Editing a nanobody against molybdopterin-guanine dinucleotide biosynthesis protein A

A strand-borne histidine, set between hydrophobic and acidic neighbours, marks the site considered here on molybdopterin-guanine dinucleotide biosynthesis protein A from Alphaproteobacteria. The binder is a 114-residue nanobody. All structures, and all gains and losses in binding, are computed rather than measured.

Target sequence: MSTALASIDVGVVAERRDAANPWIDHVWTPSAVVHGAPAAEPWTIIHEDNGRAEFFVGLAKIELFASATAHYRDNLASGDPRVWVILRPTGVSPPFDLVAVTADPAEGEGYTQAGADLVDAVTMPASIIEFVAGFVAEHHVEREFFKRKRDRHPSDALSKRPRGDNDER

Starting nanobody: DVQLQESGGGLVQAGGSLRLSCAASGSFLSIFFAGWWRQAPGKEREFVARIIGDGDTILADSVKGRFTISIDSAENTLALQMNRLKPEDTAVYYCFALFSRRYWGQGTQVTVSS

Folding the sequences together gives this model.
């Protein structure tokens, strides 16, 4: 079990919509993650309109691990950085436990099970992007295997480097 | 306790515009959930708009496309830009912010004449 090297506090918001299906009362979807830790009680309603409501679900920590820095980097480089929210049905009220919020797409996917948890991704807020990017810059060790061809002496195309220098930042 | 104060209400003709502002004790840049509700005479308060995080917004269906919610970081205020106003938009407009609970302002009257 790895130990988180950093964490950031977040609040989670979920939307409840009335369902068109008569067998289901509501459809729930995580709708936002926000940086910070409001003091509001979990499951405080934010708004309700036309069969749609949003709830402040509660607080979580996004934990960051050295072992996952490549996943964070890839998420950040995707053009649409995301965080995954995992809600576990309780069968009572409140309808879910907030299990996790993660910046690691592979961790998010690992929670996916047929009918068990509600797992969905929301936009990563700019402040969390900055936090995660700083973590990657500090902790990611880039493994530099030999790239195709390295720079060669201008007059010698036969120079080969089976292993070149590793650049680490 | 949080103190919220609205301004910018008034009387306007249908089709007109108003801009509401809300000031808070403390900074809106540190407020995660803020928005506007309204209450017409004899009715319950109804949701108008909210903003969270870095500016993620939701508006009620009845005002979508006509109203815009924003935080003015230079003035440290929450704003509601209301365009193409209709008589049914007549209400007292309340700013809210979510801290330990939802806090409400005193309200500002908006009256849209036909």
């Amino acid at each position: 079990m790895s130990t988180a090297l950093a964490s950031i506090d977040v609040g989670v918001v979920a939307e409840r919509r009335d369902a068109a299906n008569p067998w289901i009362d509501h459809v729930w979807t995580p709708s936002a993650v926000v940086h910070g830790a409001p003091a509001a009680e979990p499951w405080t309603i934010i708004h309700e309109d036309n069969g749609r409501a949003e709830f402040f679900v509660g607080l979580a920590k996004i934990e960051l691990f050295a072992s996952a820095t490549a996943h964070y980097r890839d998420n950040l480089a995707s053009g649409d950085p995301r965080v995954w929210v995992i809600l576990r049905p309780t069968g009572v009220s409140p309808p879910f436990d907030l299990v996790a919020v993660t910046a690691d797409p592979a961790e998010g996917e690992g929670y996916t099970q047929a009918g068990a948890d509600l797992v969905d991704a929301v936009t990563m807020p700019a402040s969390i992007i900055e936090f995660v990017a700083g973590f990657v810059a500090e902790h990611h060790v880039e493994r530099e295997f030999f790239k195709r061809k390295r720079d060669r002496h201008p007059s010698d195309a036969l120079s080969k480097r089976p292993r070149g220098d590793n650049d680490e930042r | 306790d949080v103190q919220l104060q609205e301004s910018g209400g008034g009387l306007v003709q249908a089709g007109g515009s108003l801009r509401l502002s809300c000031a808070a004790s403390g900074s809106f840049l540190s407020i995660f959930f803020a928005g506007w509700w309204r209450q017409a005479p004899g009715k319950e308060r109804e949701f108008v708009a909210r903003i969270i995080g870095d500016g993620d917004t939701i508006l009620a269906d009845s005002v979508k496309g006509r109203f815009t919610i924003s935080i003015d970081s230079a003035e440290n205020t929450l704003a509601l830009q209301m365009n193409r106003l209709k008589p049914e938009d007549t209400a007292v407009y309340y700013c809210f912010a979510l801290f330990s609970r939802r806090y409400w302002g005193q309200g500002t009257q908006v009256t849209v004449s036909s």

Numbering is sequential along each chain and follows no antibody scheme. Initially the histidine, target H47, meets binder W37, F47 and R50, while binder F33 covers a neighbouring hydrophobic patch. Each round edits the template, meaning the best nanobody so far, and edited positions always belong to the binder.

(1) The edits are R to K at position 50 and R to F at position 102. In CDR2, R50 rests on target H47 and forms a salt bridge with target E54; in CDR3, R102 grazes target I45 and I46. The predicted effect on binding, judged against the template, is a large reduction. No reliable pose emerges. Lysine keeps the charge but lacks arginine's flat guanidinium group, although either edit could be responsible.

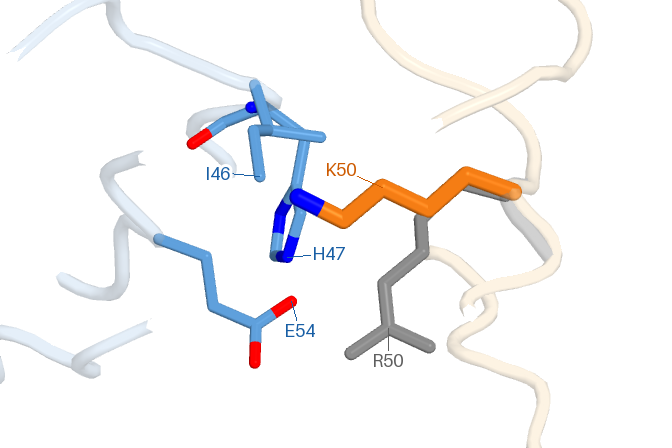
R to K at position 50 on the template's pose, with the old side chain gray, the new one orange and target I46, H47 and E54 blue. Only one of the repeated predictions is pictured each time, with dashes for its possible hydrogen bonds; the text counts only contacts that most of the models share.

(2) R to Y at position 50 replaces the same salt-bridging residue, while S to A at position 100 alters a light contact with target A39, A40 and E41. Modelled engagement of the target wanes sharply, and the binder cannot be placed with confidence. Losing the charge opposite target E54 is a plausible cause.

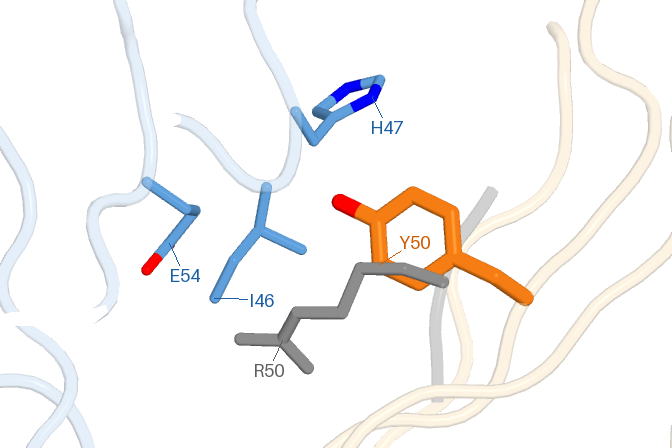
R to Y at position 50, beside target I46, H47 and E54.

(3) This round combines F to G at position 32, R to Y at position 50, D to N at position 54 and L to Q at position 98. Besides R50's contacts, these involve F32 lying along target residues 34 to 38, D54 hydrogen-bonding to the backbone of target A126, and L98 touching target A40. With the template as baseline, the combination greatly lowers predicted affinity. The pose is unresolved, and lost nonpolar surface and charge may both contribute.

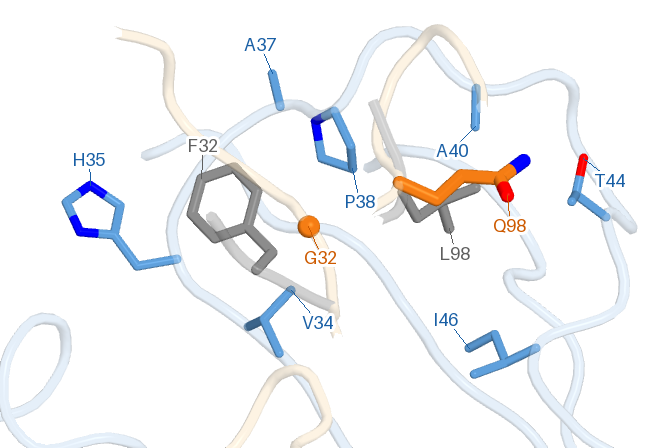
F to G at position 32 and L to Q at position 98 on the template's pose, near target V34, P38 and A40.

(4) R to Q at position 102 alone changes the residue that skims target I45 and I46. Expected affinity is far lower than the template's, with no dependable pose. Such faint contacts do not explain the loss, though arginine's charge may suit this acidic region.

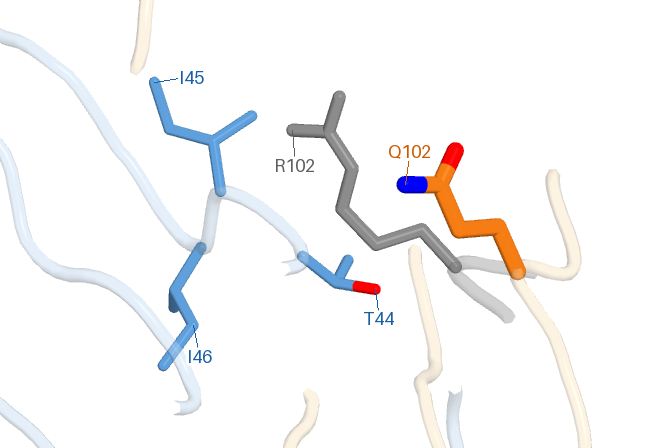
R to Q at position 102, beside target T44, I45 and I46.

(5) The edits are F to R at position 32, F to Y at position 33, G to A at position 53 and F to K at position 99. F32 lines target residues 34 to 38, and F33 covers target V13, V34, P38, I46 and F56. G53 brushes target V34, while F99 shares a backbone hydrogen bond with target A40. The computed effect is a large reduction in binding, without a credible pose. Added polarity may suit the hydrophobic patch poorly, but no edit is isolated.

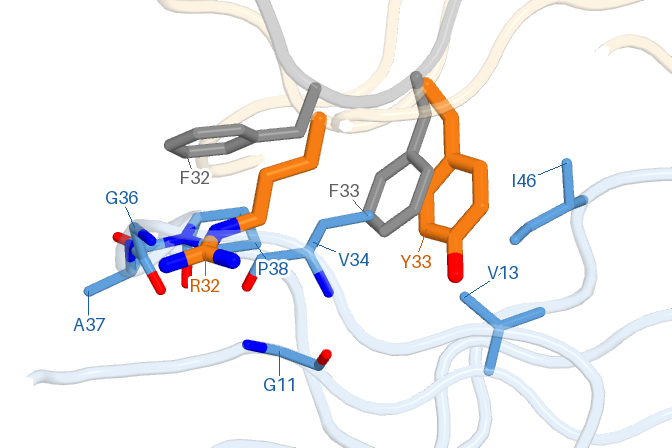
F to R at position 32 and F to Y at position 33 on the template's pose, near target V13, V34 and P38.

(6) R to G at position 101 removes a side chain with no persistent target contact. Predicted engagement wanes. Glycine likewise makes no lasting contact, although binder R102 gains a hydrogen bond to the backbone of target I45. The contacts leave the decline unexplained; a more flexible or less positive CDR3 might account for it.

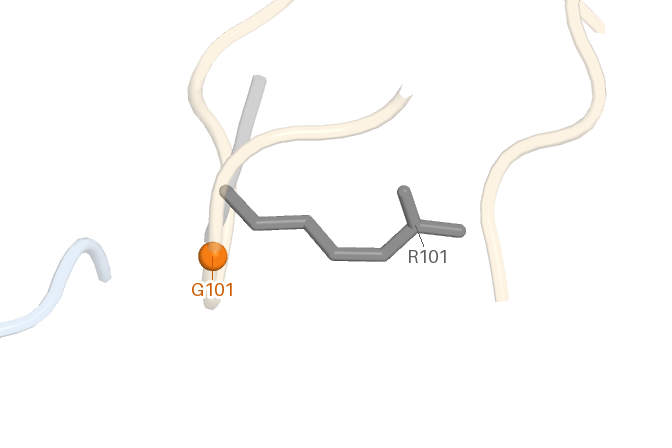
R to G at position 101, with no target residue close enough to draw.

(7) F to G at position 33 and R to S at position 50 shorten the residues facing the hydrophobic patch and target H47 and E54. Relative to the template, they lower predicted affinity steeply. No convincing pose remains, probably because such small residues can neither cover the patch nor reach the glutamate.

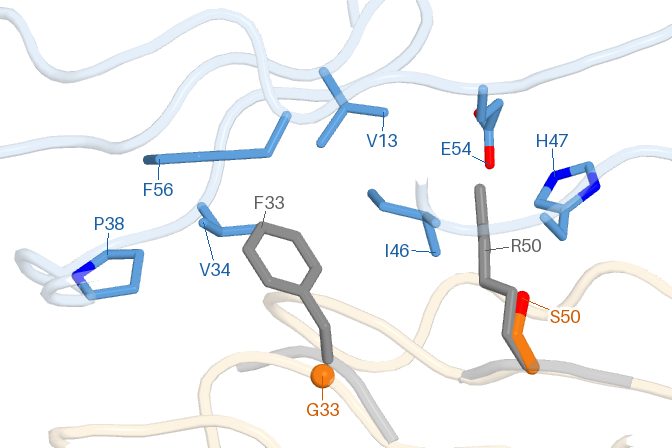
F to G at position 33 and R to S at position 50 on the template's pose, near target V34, H47, E54 and F56.

(8) L to H at position 98 changes the residue resting on target A40. The variant's computed affinity is far lower, and its placement is uncertain. A polar, rigid imidazole seems a poor substitute for leucine against this nonpolar surface.

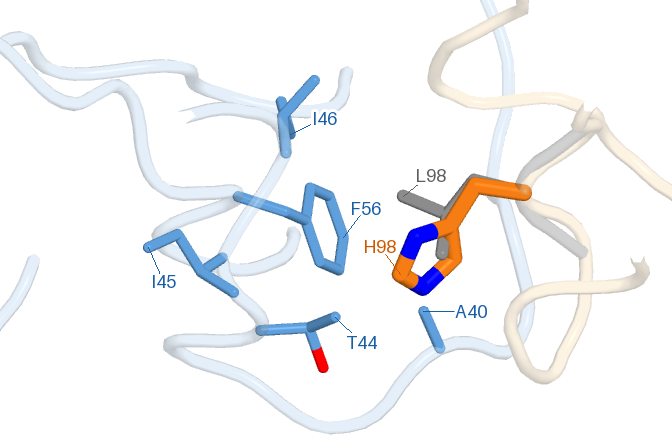
L to H at position 98 on the template's pose, near target A40, I46 and F56.

(9) F to S at position 32 removes the CDR1 ring lying along target residues 34 to 38. The predicted effect on binding is an improvement, and the variant replaces the starting design as template. S32 hydrogen-bonds to the backbone of target G36, while binder F33, R50 and L98 gain packing against target A37, I46 and F56, respectively. The smaller side chain may let its neighbours settle closer.

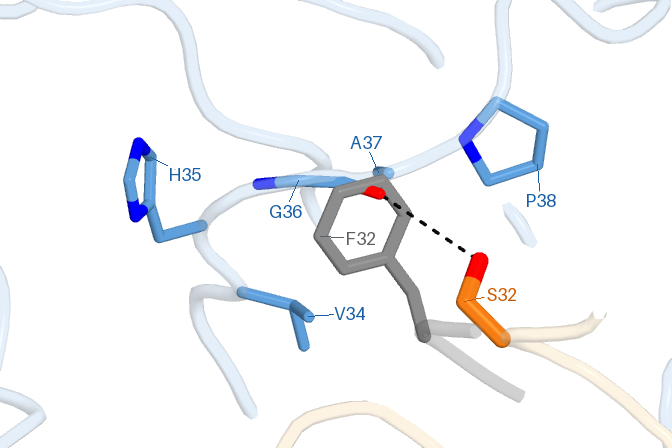
F to S at position 32, beside target residues 34 to 38.

(10) S to L at position 32 replaces the hydroxyl bonded to target G36, and I to M at position 52 alters a marginal contact with target V13, A32 and V34. Modelled engagement falls sharply, leaving no trustworthy pose. Bulk at position 32 is an insufficient explanation, since the larger phenylalanine is accommodated in the starting design; side-chain shape at either position may matter.

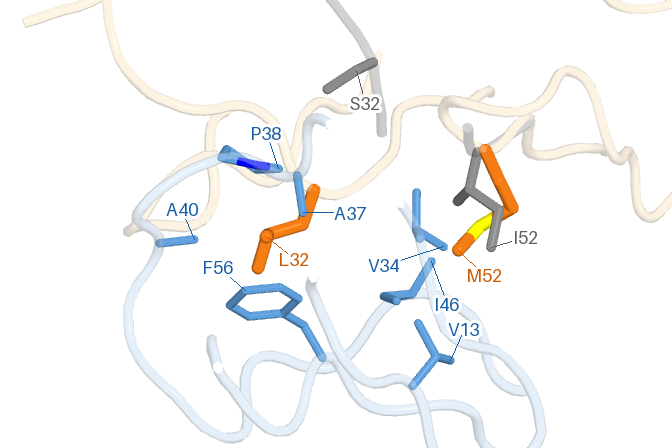
S to L at position 32 and I to M at position 52 on the template's pose, near target V13, V34 and P38.

(11) The edits are I to F at position 52, G to E at position 55, D to N at position 56 and F to Y at position 99. I52 grazes target V13, A32 and V34, G55 and D56 lack stable contacts, and F99 bonds to the backbone of target A40. With the template as baseline, the set raises predicted affinity, and all four edits are carried forward. F52 packs against target V13, A32, V34, I46 and E54, while E55 meets target P125 and hydrogen-bonds to the backbone of target A126. N56 and Y99 touch the target only lightly. Binder R102 moves its hydrogen bond from the backbone of target I45 to that of I46, binder R50 leaves target I46, and binder F96 gains target H47. Fuller packing by F52 and the reach of E55 are plausible contributors, though neither is tested alone.

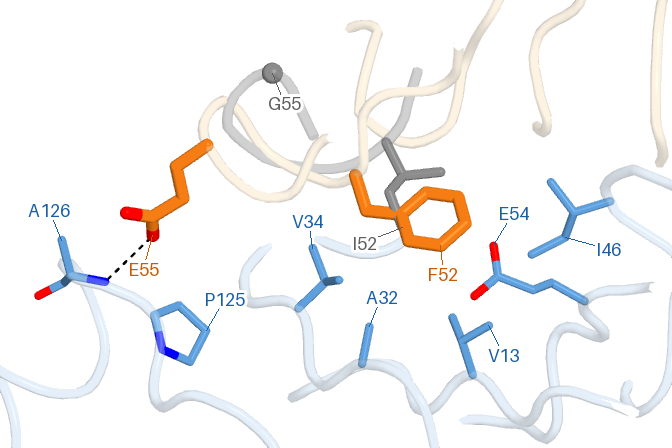
I to F at position 52 and G to E at position 55, near target V13, V34, P125 and A126.

(12) F to Y at position 33 adds a hydroxyl over the hydrophobic patch, and R to T at position 50 removes the partner of target H47 and E54. Expected affinity is far lower than the template's. The binder shifts, bringing Y33 against target P89 and the target's own F96, with hydrogen bonds to nearby backbone, while T50 has no lasting contact. The original pose probably depends on one or both replaced residues.

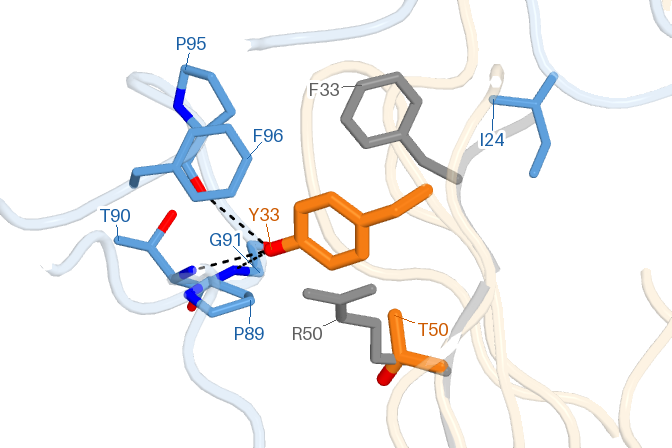
F to Y at position 33 and R to T at position 50, with the old binder laid onto the new pose, near target P89, T90 and F96.

(13) F to Y at position 96 alters a ring seated on target I46 and H47, and Y to L at position 99 replaces one skimming target residues 38 to 40. The computed effect is a large reduction in binding. In a displaced pose, Y96 and L99 merely brush target G115 and G91, respectively. Burying a hydroxyl may be costly, as may losing the ring at position 99.

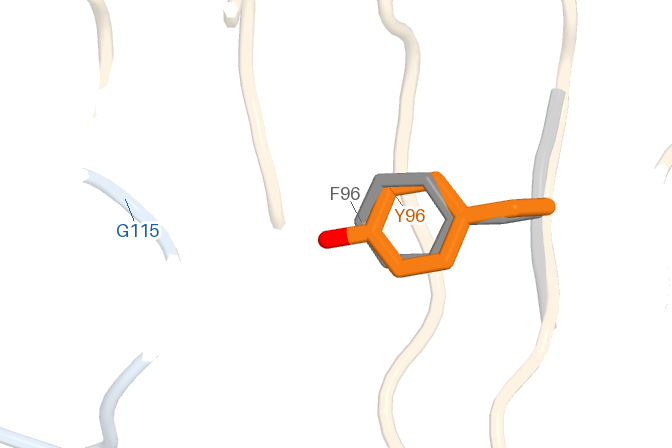
F to Y at position 96, with the old binder laid onto the new pose, near target G115.

(14) Y to L at position 99, beside target residues 38 to 40, now accompanies R to E at position 102, where arginine lies against target I46 and bonds to its backbone. Predicted engagement weakens greatly, and no pose is well defined. Glutamate's side chain cannot donate that hydrogen bond and may be repelled by the acidic site, but leucine could share the blame.

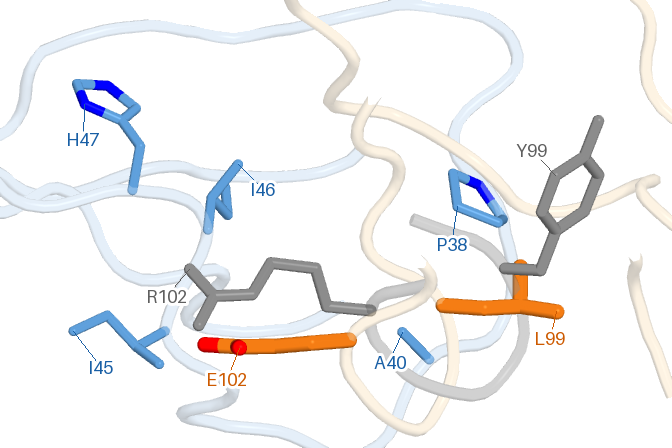
R to E at position 102 and Y to L at position 99 on the template's pose, near target P38, A40 and I46.

(15) This round makes S to F at position 32, I to A at position 58, L to K at position 98 and R to S at position 102. S32 now only grazes target residues 36 to 38, and I58 brushes target R52 and E54. L98 nestles among target P38, A40, T44, I46 and F56, and R102 holds target I46. Together the edits greatly lower modelled affinity. In a different pose, F32 meets target V34, P38 and F56, A58 and K98 make only glancing contacts, and S102 has no steady partner. A charge in leucine's nonpolar niche and the missing arginine are likely liabilities.

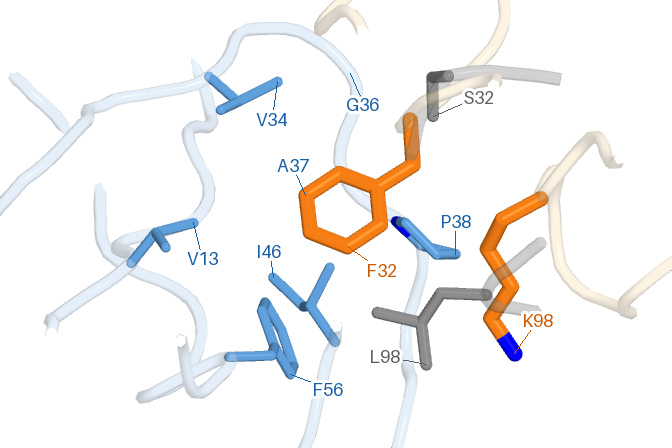
S to F at position 32 and L to K at position 98, near target V34, P38 and F56.

(16) The edits are F to I at position 52, G to E at position 53, Y to M at position 99 and R to F at position 102. F52 covers target V13, A32 and their neighbours, G53 and Y99 lightly touch target V34 and residues 38 to 40, respectively, and R102 bonds to target I46. Predicted affinity is far lower than the template's, with no settled pose. Lost aromatic packing and hydrogen bonding could both contribute.

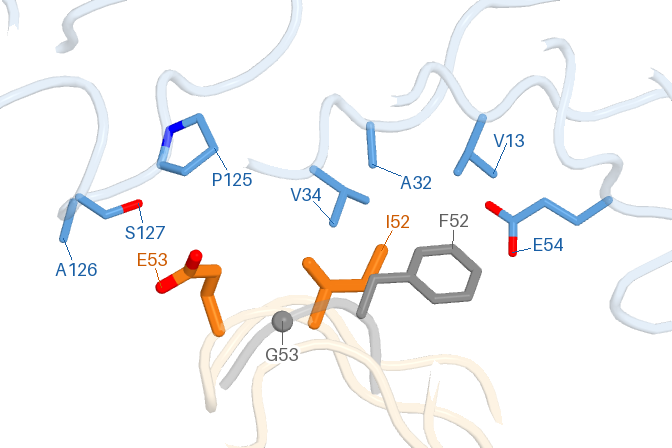
F to I at position 52 and G to E at position 53, near target V13, A32 and V34.

(17) S to F at position 32 and I to A at position 58 change residues in faint contact with target residues 36 to 38 and target R52 and E54, respectively. The predicted effect on binding is an improvement, and both edits are kept. F32 lies against target G36, A37 and P38, while A58 makes no stable contact. Binder Y99 gains a backbone hydrogen bond with target A40, and binder F33 loses target A37. Since serine is favored in round 9, either the preference at position 32 depends on its surroundings or A58 supplies the gain. The comparison also implicates the edits at positions 98 and 102, singly or together, in the loss of round 15.

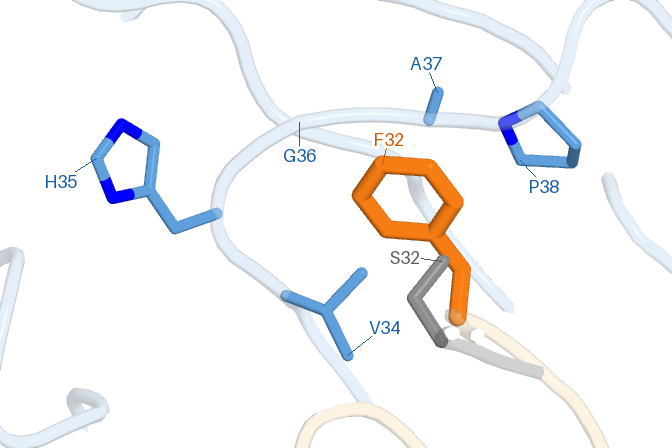
S to F at position 32, beside target residues 34 to 38.

The best design comes from round 17 and is predicted to bind far better than the start. It carries F52, E55, N56, A58 and Y99, with position 32 restored to phenylalanine.

Final nanobody: DVQLQESGGGLVQAGGSLRLSCAASGSFLSIFFAGWWRQAPGKEREFVARIFGDENTALADSVKGRFTISIDSAENTLALQMNRLKPEDTAVYYCFALYSRRYWGQGTQVTVSS

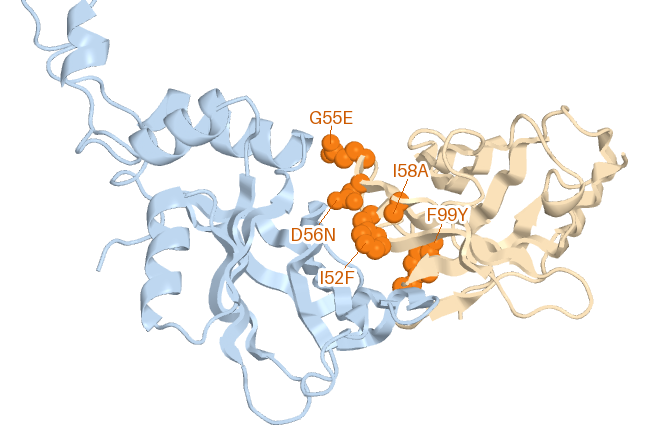
The final complex, with the target pale blue, the binder pale orange and side chains that differ from the start as orange spheres.

The predictions favor a binder that covers the target's hydrophobic patch with aromatic F33 and F52 and aliphatic L98, and surrounds target H47 with binder W37, F47, R50 and F96. They favor arginine at position 50, opposite target E54, and at position 102, against the backbone of target I46. At the rim, binder E55 and Y99 bond to the target backbone, and position 32 accepts phenylalanine or serine according to context. Single edits argue against histidine at position 98, glutamine at 102 and, less strongly, glycine at 101. Combined edits suggest, with less certainty, avoiding any replacement of R50, added hydroxyls at positions 33 and 96, and nonaromatic residues at 99.